The target is a YecA family protein from Gammaproteobacteria.

Target sequence: MSAQNSLSFANVQAALGGENFQGHASEIHGLLTGIISSGFPFEDAGYLPIINDFFNNGEGLGKPLKDLIKTMYGEIWQAVLDDNFSFQLLVPDDDEAIVERGNALGLWVQGFNLGFGLQQTKNTKLSEEVDEIIKDFADIANLSNELDEDEDTEQAYYEILEYVRISALLCFAELGAKPDLTEPTNTLH

Starting minibinder sequence: MKIEDVEKLIEMLSEIIKIEDKKEIEKEGDKLIEVAEEAADNPNFERFVNAVDMYFNLYKKSGDKEYLKRALKLIKIVLKIMEIKQS

Structure prediction before any mutation:
Amino acid sequence: MSAQNSLSFANVQAALGGENFQGHASEIHGLLTGIISSGFPFEDAGYLPIINDFFNNGEGLGKPLKDLIKTMYGEIWQAVLDDNFSFQLLVPDDDEAIVERGNALGLWVQGFNLGFGLQQTKNTKLSEEVDEIIKDFADIANLSNELDEDEDTEQAYYEILEYVRISALLCFAELGAKPDLTEPTNTLH
Amino acid sequence: MKIEDVEKLIEMLSEIIKIEDKKEIEKEGDKLIEVAEEAADNPNFERFVNAVDMYFNLYKKSGDKEYLKRALKLIKIVLKIMEIKQS
Repeated sequence: MSAQNSLSFANVQAALGGENFQGHASEIHGLLTGIISSGFPFEDAGYLPIINDFFNNGEGLGKPLKDLIKTMYGEIWQAVLDDNFSFQLLVPDDDEAIVERGNALGLWVQGFNLGFGLQQTKNTKLSEEVDEIIKDFADIANLSNELDEDEDTEQAYYEILEYVRISALLCFAELGAKPDLTEPTNTLH
Repeated sequence: MKIEDVEKLIEMLSEIIKIEDKKEIEKEGDKLIEVAEEAADNPNFERFVNAVDMYFNLYKKSGDKEYLKRALKLIKIVLKIMEIKQS
């Protein structure tokens, strides 16, 4: 939706391809969301080297890729902090093939669990609900490789998509590091 | 949508799950969706209600109450988020 989102799946994927970047837009978005949802501080730029290491073999992000990742990061923060539940997964549009949407959803939850796990420490105690969500996301990643094109798959995709969206918001609500919005240097705009 | 609205949905669905007759479950599910749709006051809550309705549709096709339990789980997660944000 051009008026509600500054970044679409198609635009991010095209920008990644134009820079010969190996990452899938949904997996990157999932990883950033997982990091954010598990206590990563807003002001920490450490998400950039994490993306570089996992998707670029540590070779360094050029300015266009760095700017893109920073934009994604900021938009995720703004969305998860929003009181109207406006956070959305970065996945292909509804008119794309169900196989492509299912694959992207699987990559998204795989990225989320990776990012979430990087921020987990032995001192962090997960609620029963969050622990179950992480297990569910792993199951969803495995099942996305078995999707068939039919009407039941369409319905299943959308209910799983909403479960994932709401579950990520719960993880952030329980574990996210709330930024100090009274500081003039915060860039949540 | 308010916490009280979500609490009402949980109460309704918890009772629906106890029903044995499939046609009665479907009828009570339709009432639940009407209540939820009336309470949904923005597109993000409308999407949530649509997901709950999709769980009821999967129940209608399969007869499997597991879909109703998944719907209940989703509604309970939404309540927990709202309670955390309110505090």

All structures and binding effects described here are computational predictions, not experimental measurements.

The first variant is Lys80Arg + Ile81Val, in binder helix 4. Lys80 forms salt bridges with target Glu129 and Glu174, while Ile81 sits in a hydrophobic patch made of target Phe85, Ile166, Leu169 and Leu170. The pair is predicted to be tolerated. Arginine retains only the Glu174 bridge and valine loses Ile166, so those two lost contacts appear dispensable. Only variants that raise computed binding are carried forward, and the starting design stays.

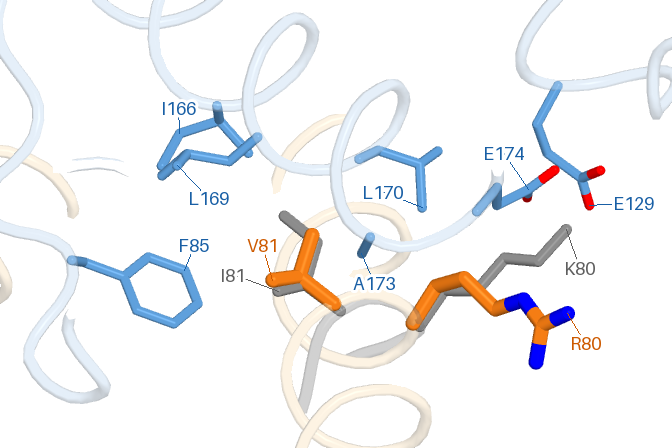
Lys80Arg + Ile81Val near target Phe85, Leu170 and Glu174, with old side chains gray, new ones orange and target residues blue. The close-ups each come from a single predicted structure, whose polar contacts are dashed; a bond that most other predictions lack is treated as absent in the text.

Tyr55Phe + Lys80Leu + Ile81Glu changes the same two positions along with Tyr55, which hydrogen-bonds from binder helix 3 to target Glu159. Computed binding goes down sharply, and the complex cannot be modelled reliably. Burying a carboxylate in the hydrophobic patch is a plausible cause, but the other replacements also remove groups that made polar contacts.

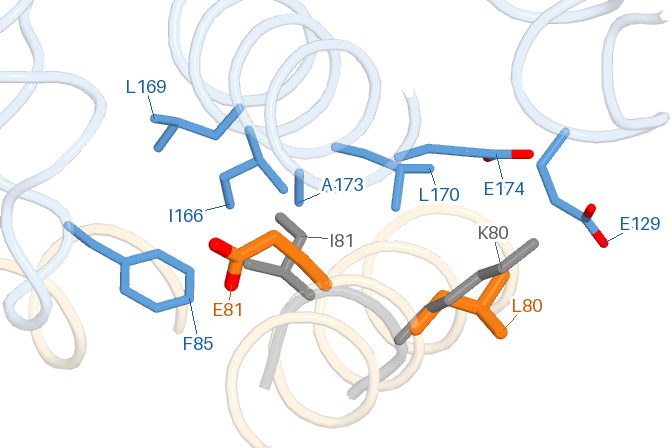
Lys80Leu + Ile81Glu with target Phe85, Glu129, Leu170 and Glu174.

In Arg47Asn + Ile77Val + Ile81Gly, the original Arg47 lies against target Glu162 and Arg165, Ile77 against target Tyr163, Ile166 and Leu170, and Ile81 in the patch. The combination is predicted to be severely damaging. No dependable bound arrangement emerges. Shrinking both isoleucines probably removes too much packing, and glycine may also loosen the helix.

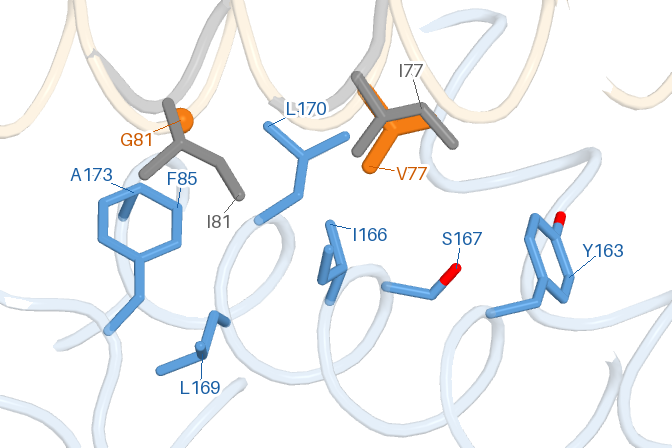
Ile77Val + Ile81Gly beside target Phe85, Tyr163, Ile166 and Leu170.

Phe48Arg replaces a helix 3 residue whose backbone hydrogen-bonds to target Glu162. Computed binding goes down steeply, leaving the binder's placement uncertain. A likely explanation is that a positive charge fits poorly near the target's nonpolar Phe85 and Ile166 and its positive Arg165.

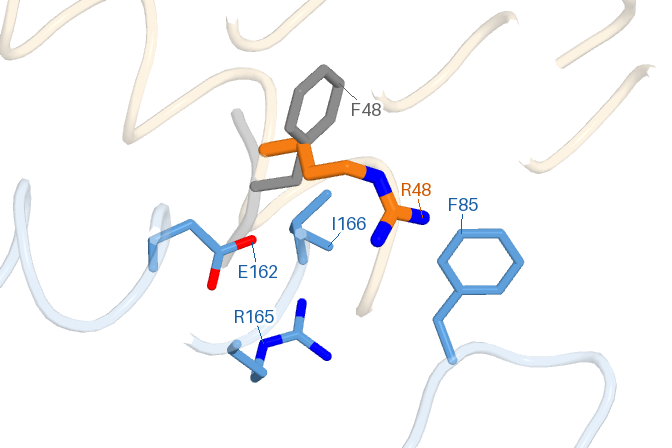
Phe48Arg among target Phe85, Glu162, Arg165 and Ile166.

Tyr55Leu exchanges the tyrosine that rests on and hydrogen-bonds to target Glu159. It is predicted to be strongly advantageous and gives the best design so far. Leucine still touches Glu159 without the hydrogen bond, and binder Asn44 gains a bond to target Gln88. The smaller side chain may let helix 3 settle more comfortably.

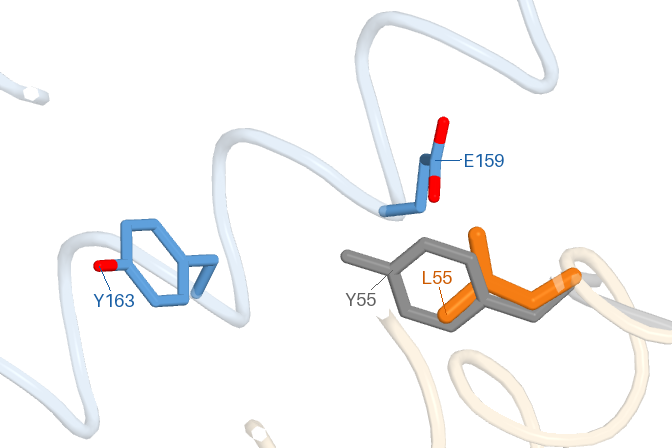
Tyr55Leu next to target Glu159 and Tyr163.

Next comes Met54Ala + Val78Leu + Lys85Arg. Met54 touches target Gln155 and Tyr158, and Val78 touches target Phe85 and Ile166. Lys85 hydrogen-bonds to the backbone of target Asp82 and pairs with Asp83. Computed binding goes up, and all three replacements are kept. Arg85 bonds to the backbone of target Val80 and Asp82 and leans on Phe85, while Ala54 retains only Gln155 and Leu78 only Phe85. Binder Phe45 and Phe48 now meet target Phe85 and Ile166, respectively. A better fit around the patch may explain the gain, though no single replacement can be credited.

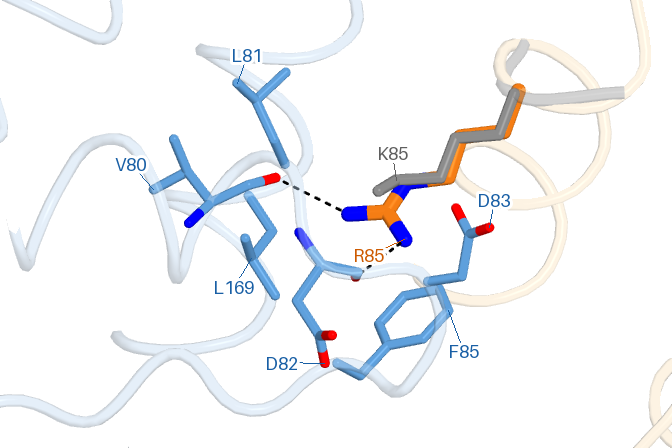
Lys85Arg with target Val80, Asp82, Asp83 and Phe85.

Ala51Gly + Ile77Thr alters the alanine against target Glu162 and the isoleucine against target Tyr163, Ile166 and Leu170. This variant is predicted to be damaging. Gly51 hardly reaches the target, Thr77 loses Tyr163, and binder Arg47 loses a salt bridge to Glu162. Reduced nonpolar packing at either site could be responsible.

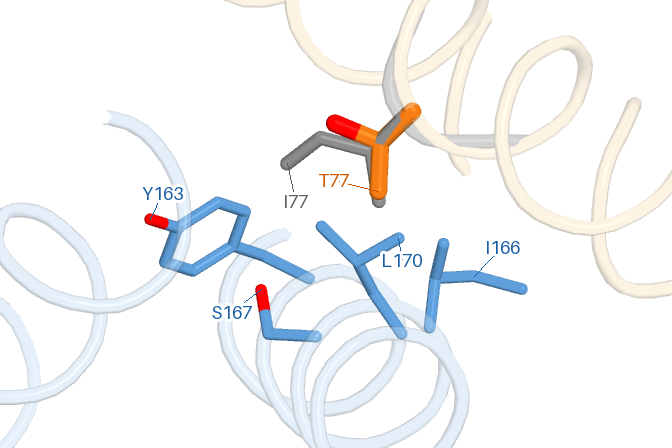
Ile77Thr facing target Tyr163, Ile166 and Leu170.

In Asn44Gln + Ile84Ala, the original Asn44 hydrogen-bonds to the backbone of target Asn84 and, through its own backbone, to target Arg165. Ile84 rests on target Ala173. Computed binding goes down a long way. Gln44 trades those bonds for one to target Gln88, Ala84 only grazes Ala173, and binder Lys80 loses target Leu170 and Glu174. Both the longer amide and the lost bulk may disturb the seating.

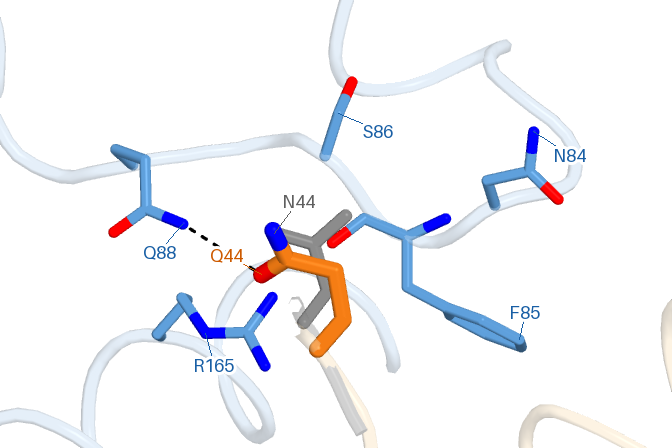
Asn44Gln near target Asn84, Phe85, Ser86 and Gln88.

Ile81Val now appears alone, shortening the residue in the hydrophobic patch. Computed binding is essentially unchanged. Valine again loses target Ile166, but binder Leu78 picks up that contact, which suggests that neighbours can compensate.

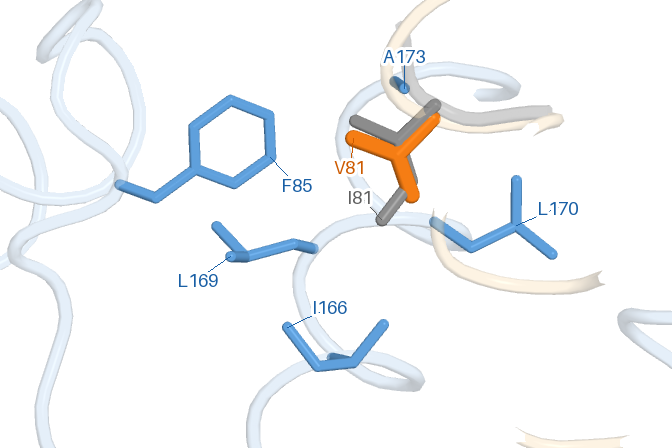
Ile81Val among target Phe85, Ile166, Leu169 and Leu170.

Asn44Tyr + Leu55His replaces the asparagine bonded to target Asn84 and Arg165 and the leucine on target Glu159. The pair is predicted to be very damaging. Tyr44 lies against target Phe85, Ser86 and Gln88 without the old hydrogen bonds, while His55 gains one to Glu159. Losing the Asn84 bond is a suspect shared with the Gln44 variant, but neither variant isolates it.

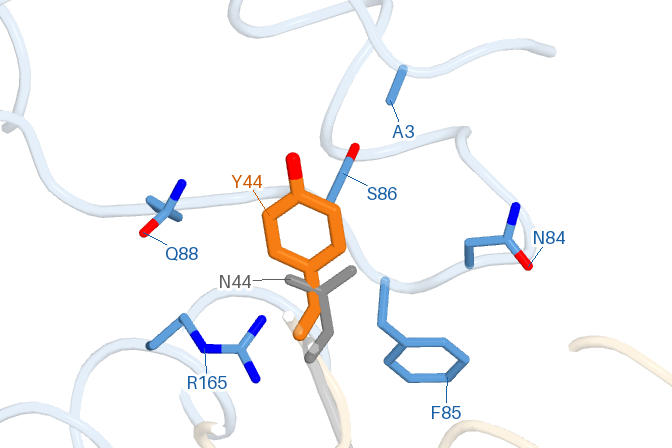
Asn44Tyr beside target Asn84, Phe85, Ser86 and Gln88.

Arg47His + Ile81Tyr changes the arginine that now bridges to target Glu162, together with the isoleucine in the patch. These replacements are predicted to be tolerated. His47 makes little contact, and Tyr81 exchanges target Ile166 for Ala173. The patch seems to have room for a ring, and the salt bridge appears inessential in this combination.

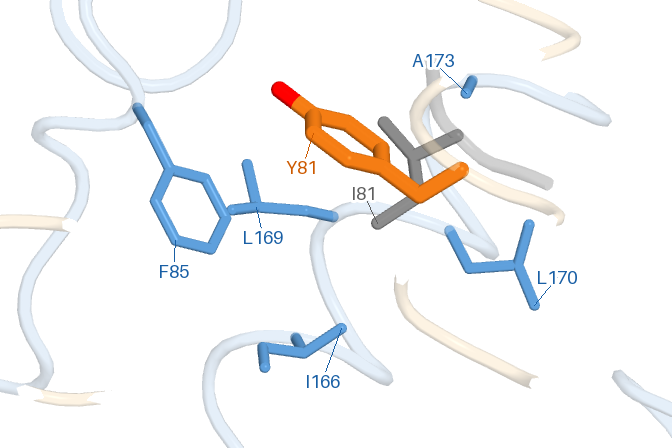
Ile81Tyr with target Phe85, Leu169, Leu170 and Ala173.

Leu74Glu concerns a helix 4 leucine touching target Glu162, Tyr163 and Ile166. Computed binding holds about level. Glutamate stays against Tyr163 and Ile166, despite approaching the like charge of target Glu159. Its methylene groups may stand in for leucine, though the contacts do not explain why the charge costs so little.

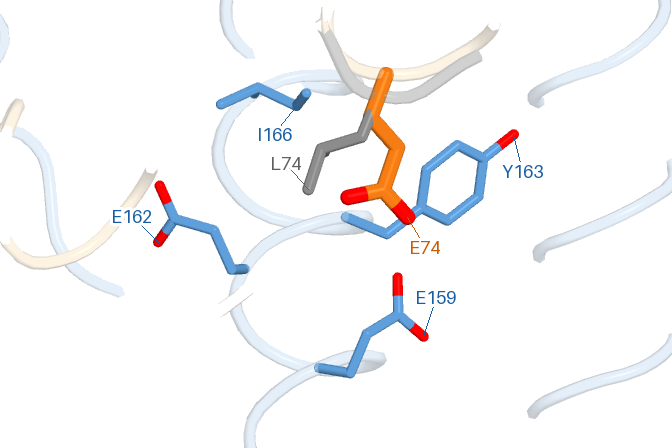
Leu74Glu near target Glu159, Glu162, Tyr163 and Ile166.

Ala36Gly + Asn50Gly replaces residues in binder helices 2 and 3 that have no lasting contact with the target. The variant is predicted to be advantageous and becomes the best design so far. Gly36 still has no steady contact and Gly50 only brushes target Tyr158. However, binder Ala51 and the Arg47 backbone now engage Tyr158, and binder Asn44 regains its bond to target Gln88. Helix 3 may be sitting closer, but the glycines' effects cannot be separated.

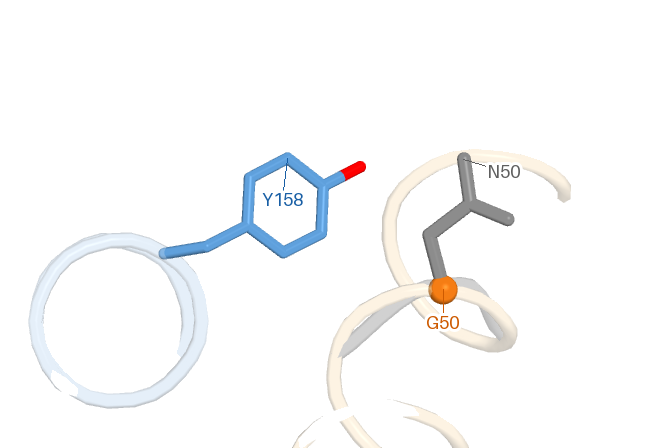
Asn50Gly next to target Tyr158.

Lys61Ser + Leu78Phe + Ile81Val changes a lysine paired with target Asp152, the leucine on target Phe85 and the isoleucine in the patch. There is little change in computed binding. Ser61 hydrogen-bonds to Asp152, and Phe78 reaches target Ile166 as Val81 and binder Phe48 let go of it. The gains and losses probably balance.

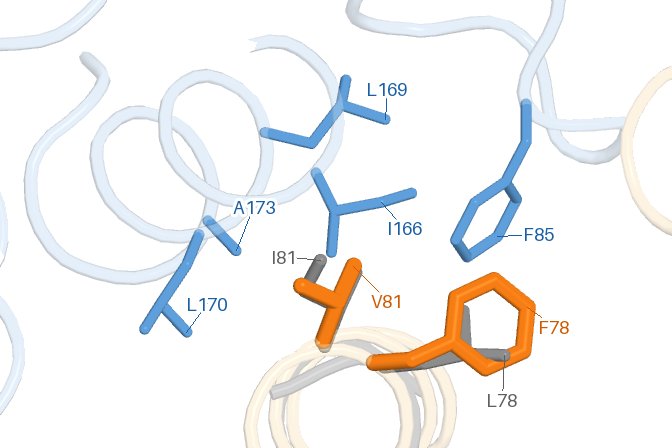
Leu78Phe + Ile81Val facing target Phe85, Ile166, Leu169 and Leu170.

Leu55Tyr + Lys80Arg + Ile81Val revisits the leucine on target Glu159, the lysine bridging target Glu129 and Glu174, and the isoleucine in the patch. Computed binding goes down. Tyr55 touches Glu159 without a hydrogen bond, binder Arg70 loses its bridge to that glutamate, Arg80 makes neither of lysine's bridges, and Val81 loses target Ile166. Tyrosine is the likeliest cause, since the other two replacements were tolerated together, albeit in the starting design.

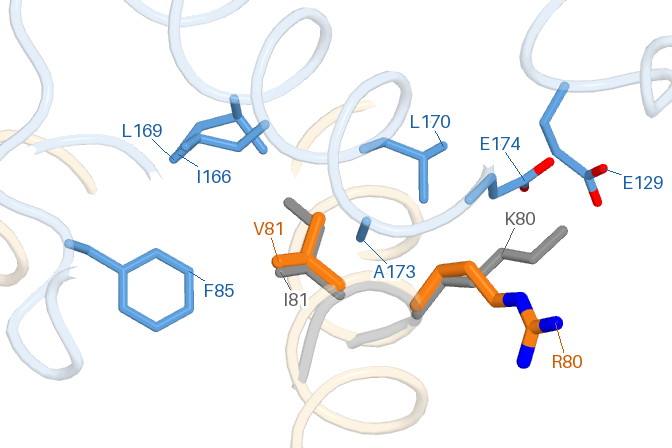
Lys80Arg + Ile81Val with target Glu129, Ile166, Leu170 and Glu174.

Arg85Lys reverts the residue bonded to the backbone of target Val80 and Asp82. The reversal is predicted to be tolerated. Lysine keeps the Asp82 bond and restores the salt bridge to target Asp83. Either basic residue seems to serve, so arginine alone may not explain the earlier gain.

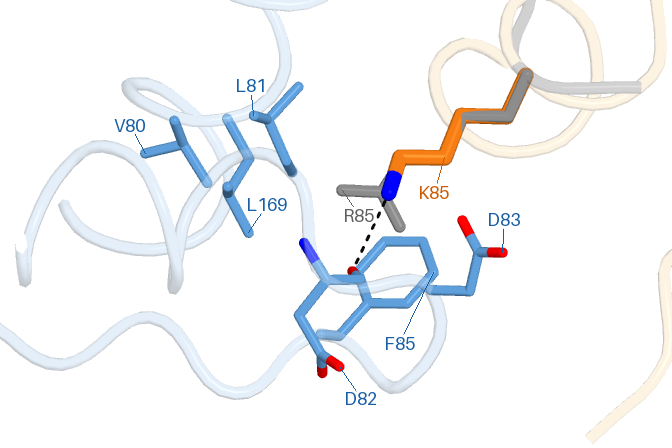
Arg85Lys beside target Val80, Asp82, Asp83 and Phe85.

In Arg47Leu + Phe48Tyr + Ile81Met, the original Arg47 engages target Gln88, Tyr158 and Glu162, Phe48 lies on target Glu162 and Ile166, and Ile81 occupies the patch. The set is predicted to be severely damaging, and no trustworthy model of the complex results. Given Phe48Arg, an added polar group at position 48 is a reasonable suspect, but either other replacement could contribute.

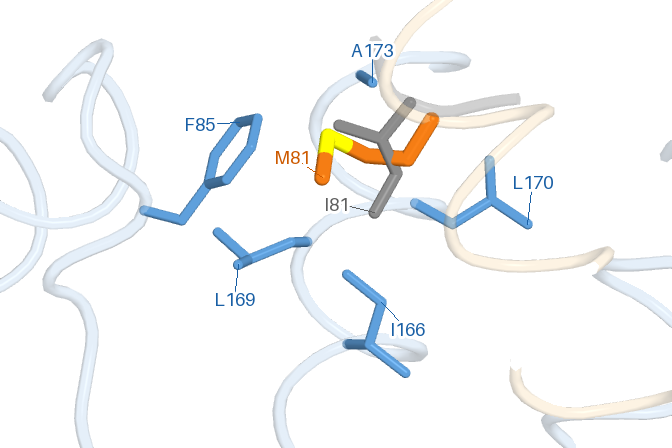
Ile81Met among target Phe85, Ile166, Leu169 and Leu170.

The best design overall carries Ala36Gly + Asn50Gly + Met54Ala + Tyr55Leu + Val78Leu + Lys85Arg. Its interface is modelled with confidence, and its computed binding is far above that of the start.

Final sequence: MKIEDVEKLIEMLSEIIKIEDKKEIEKEGDKLIEVGEEAADNPNFERFVGAVDALFNLYKKSGDKEYLKRALKLIKILLKIMEIRQS

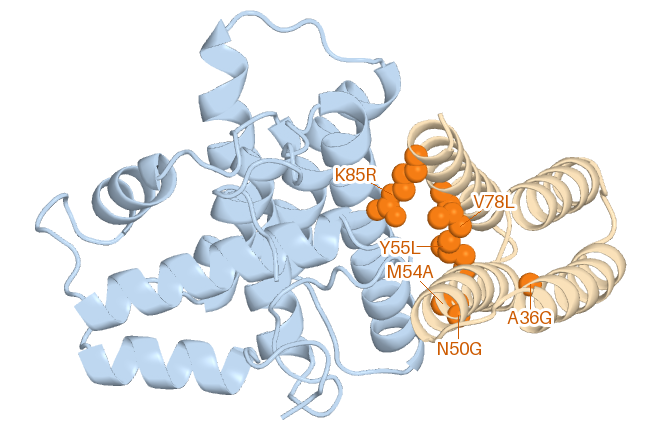
The final complex, with the target pale blue, the binder pale orange and side chains that differ from the start shown as orange spheres.

The predictions favor a binder whose helices 3 and 4 cover target Phe85, Tyr163, Ile166, Leu169 and Leu170 with largely nonpolar side chains. The clearest binder preferences are phenylalanine over arginine at 48 and leucine over tyrosine at 55. Position 81 accepts isoleucine, valine or, alongside His47, tyrosine. Evidence from combined replacements supports keeping binder Asn44 for its bond to the target's loop, keeping Ala51, Ile77 and Ile84 for packing, and using small residues at 36, 50 and 54 with leucine at 78.

Around this core, binder Arg47, Lys61, Arg70, Lys73 and Lys80 pair with acidic target residues, although several of these salt bridges appear individually dispensable. Binder position 85 takes lysine or arginine, and 74 even accepts glutamate. The predictions argue against arginine at 48 and tyrosine at 55. Less certainly, they disfavor larger residues at 44, other rings at 55, tyrosine at 48, threonine at 77, and glutamate or glycine at 81.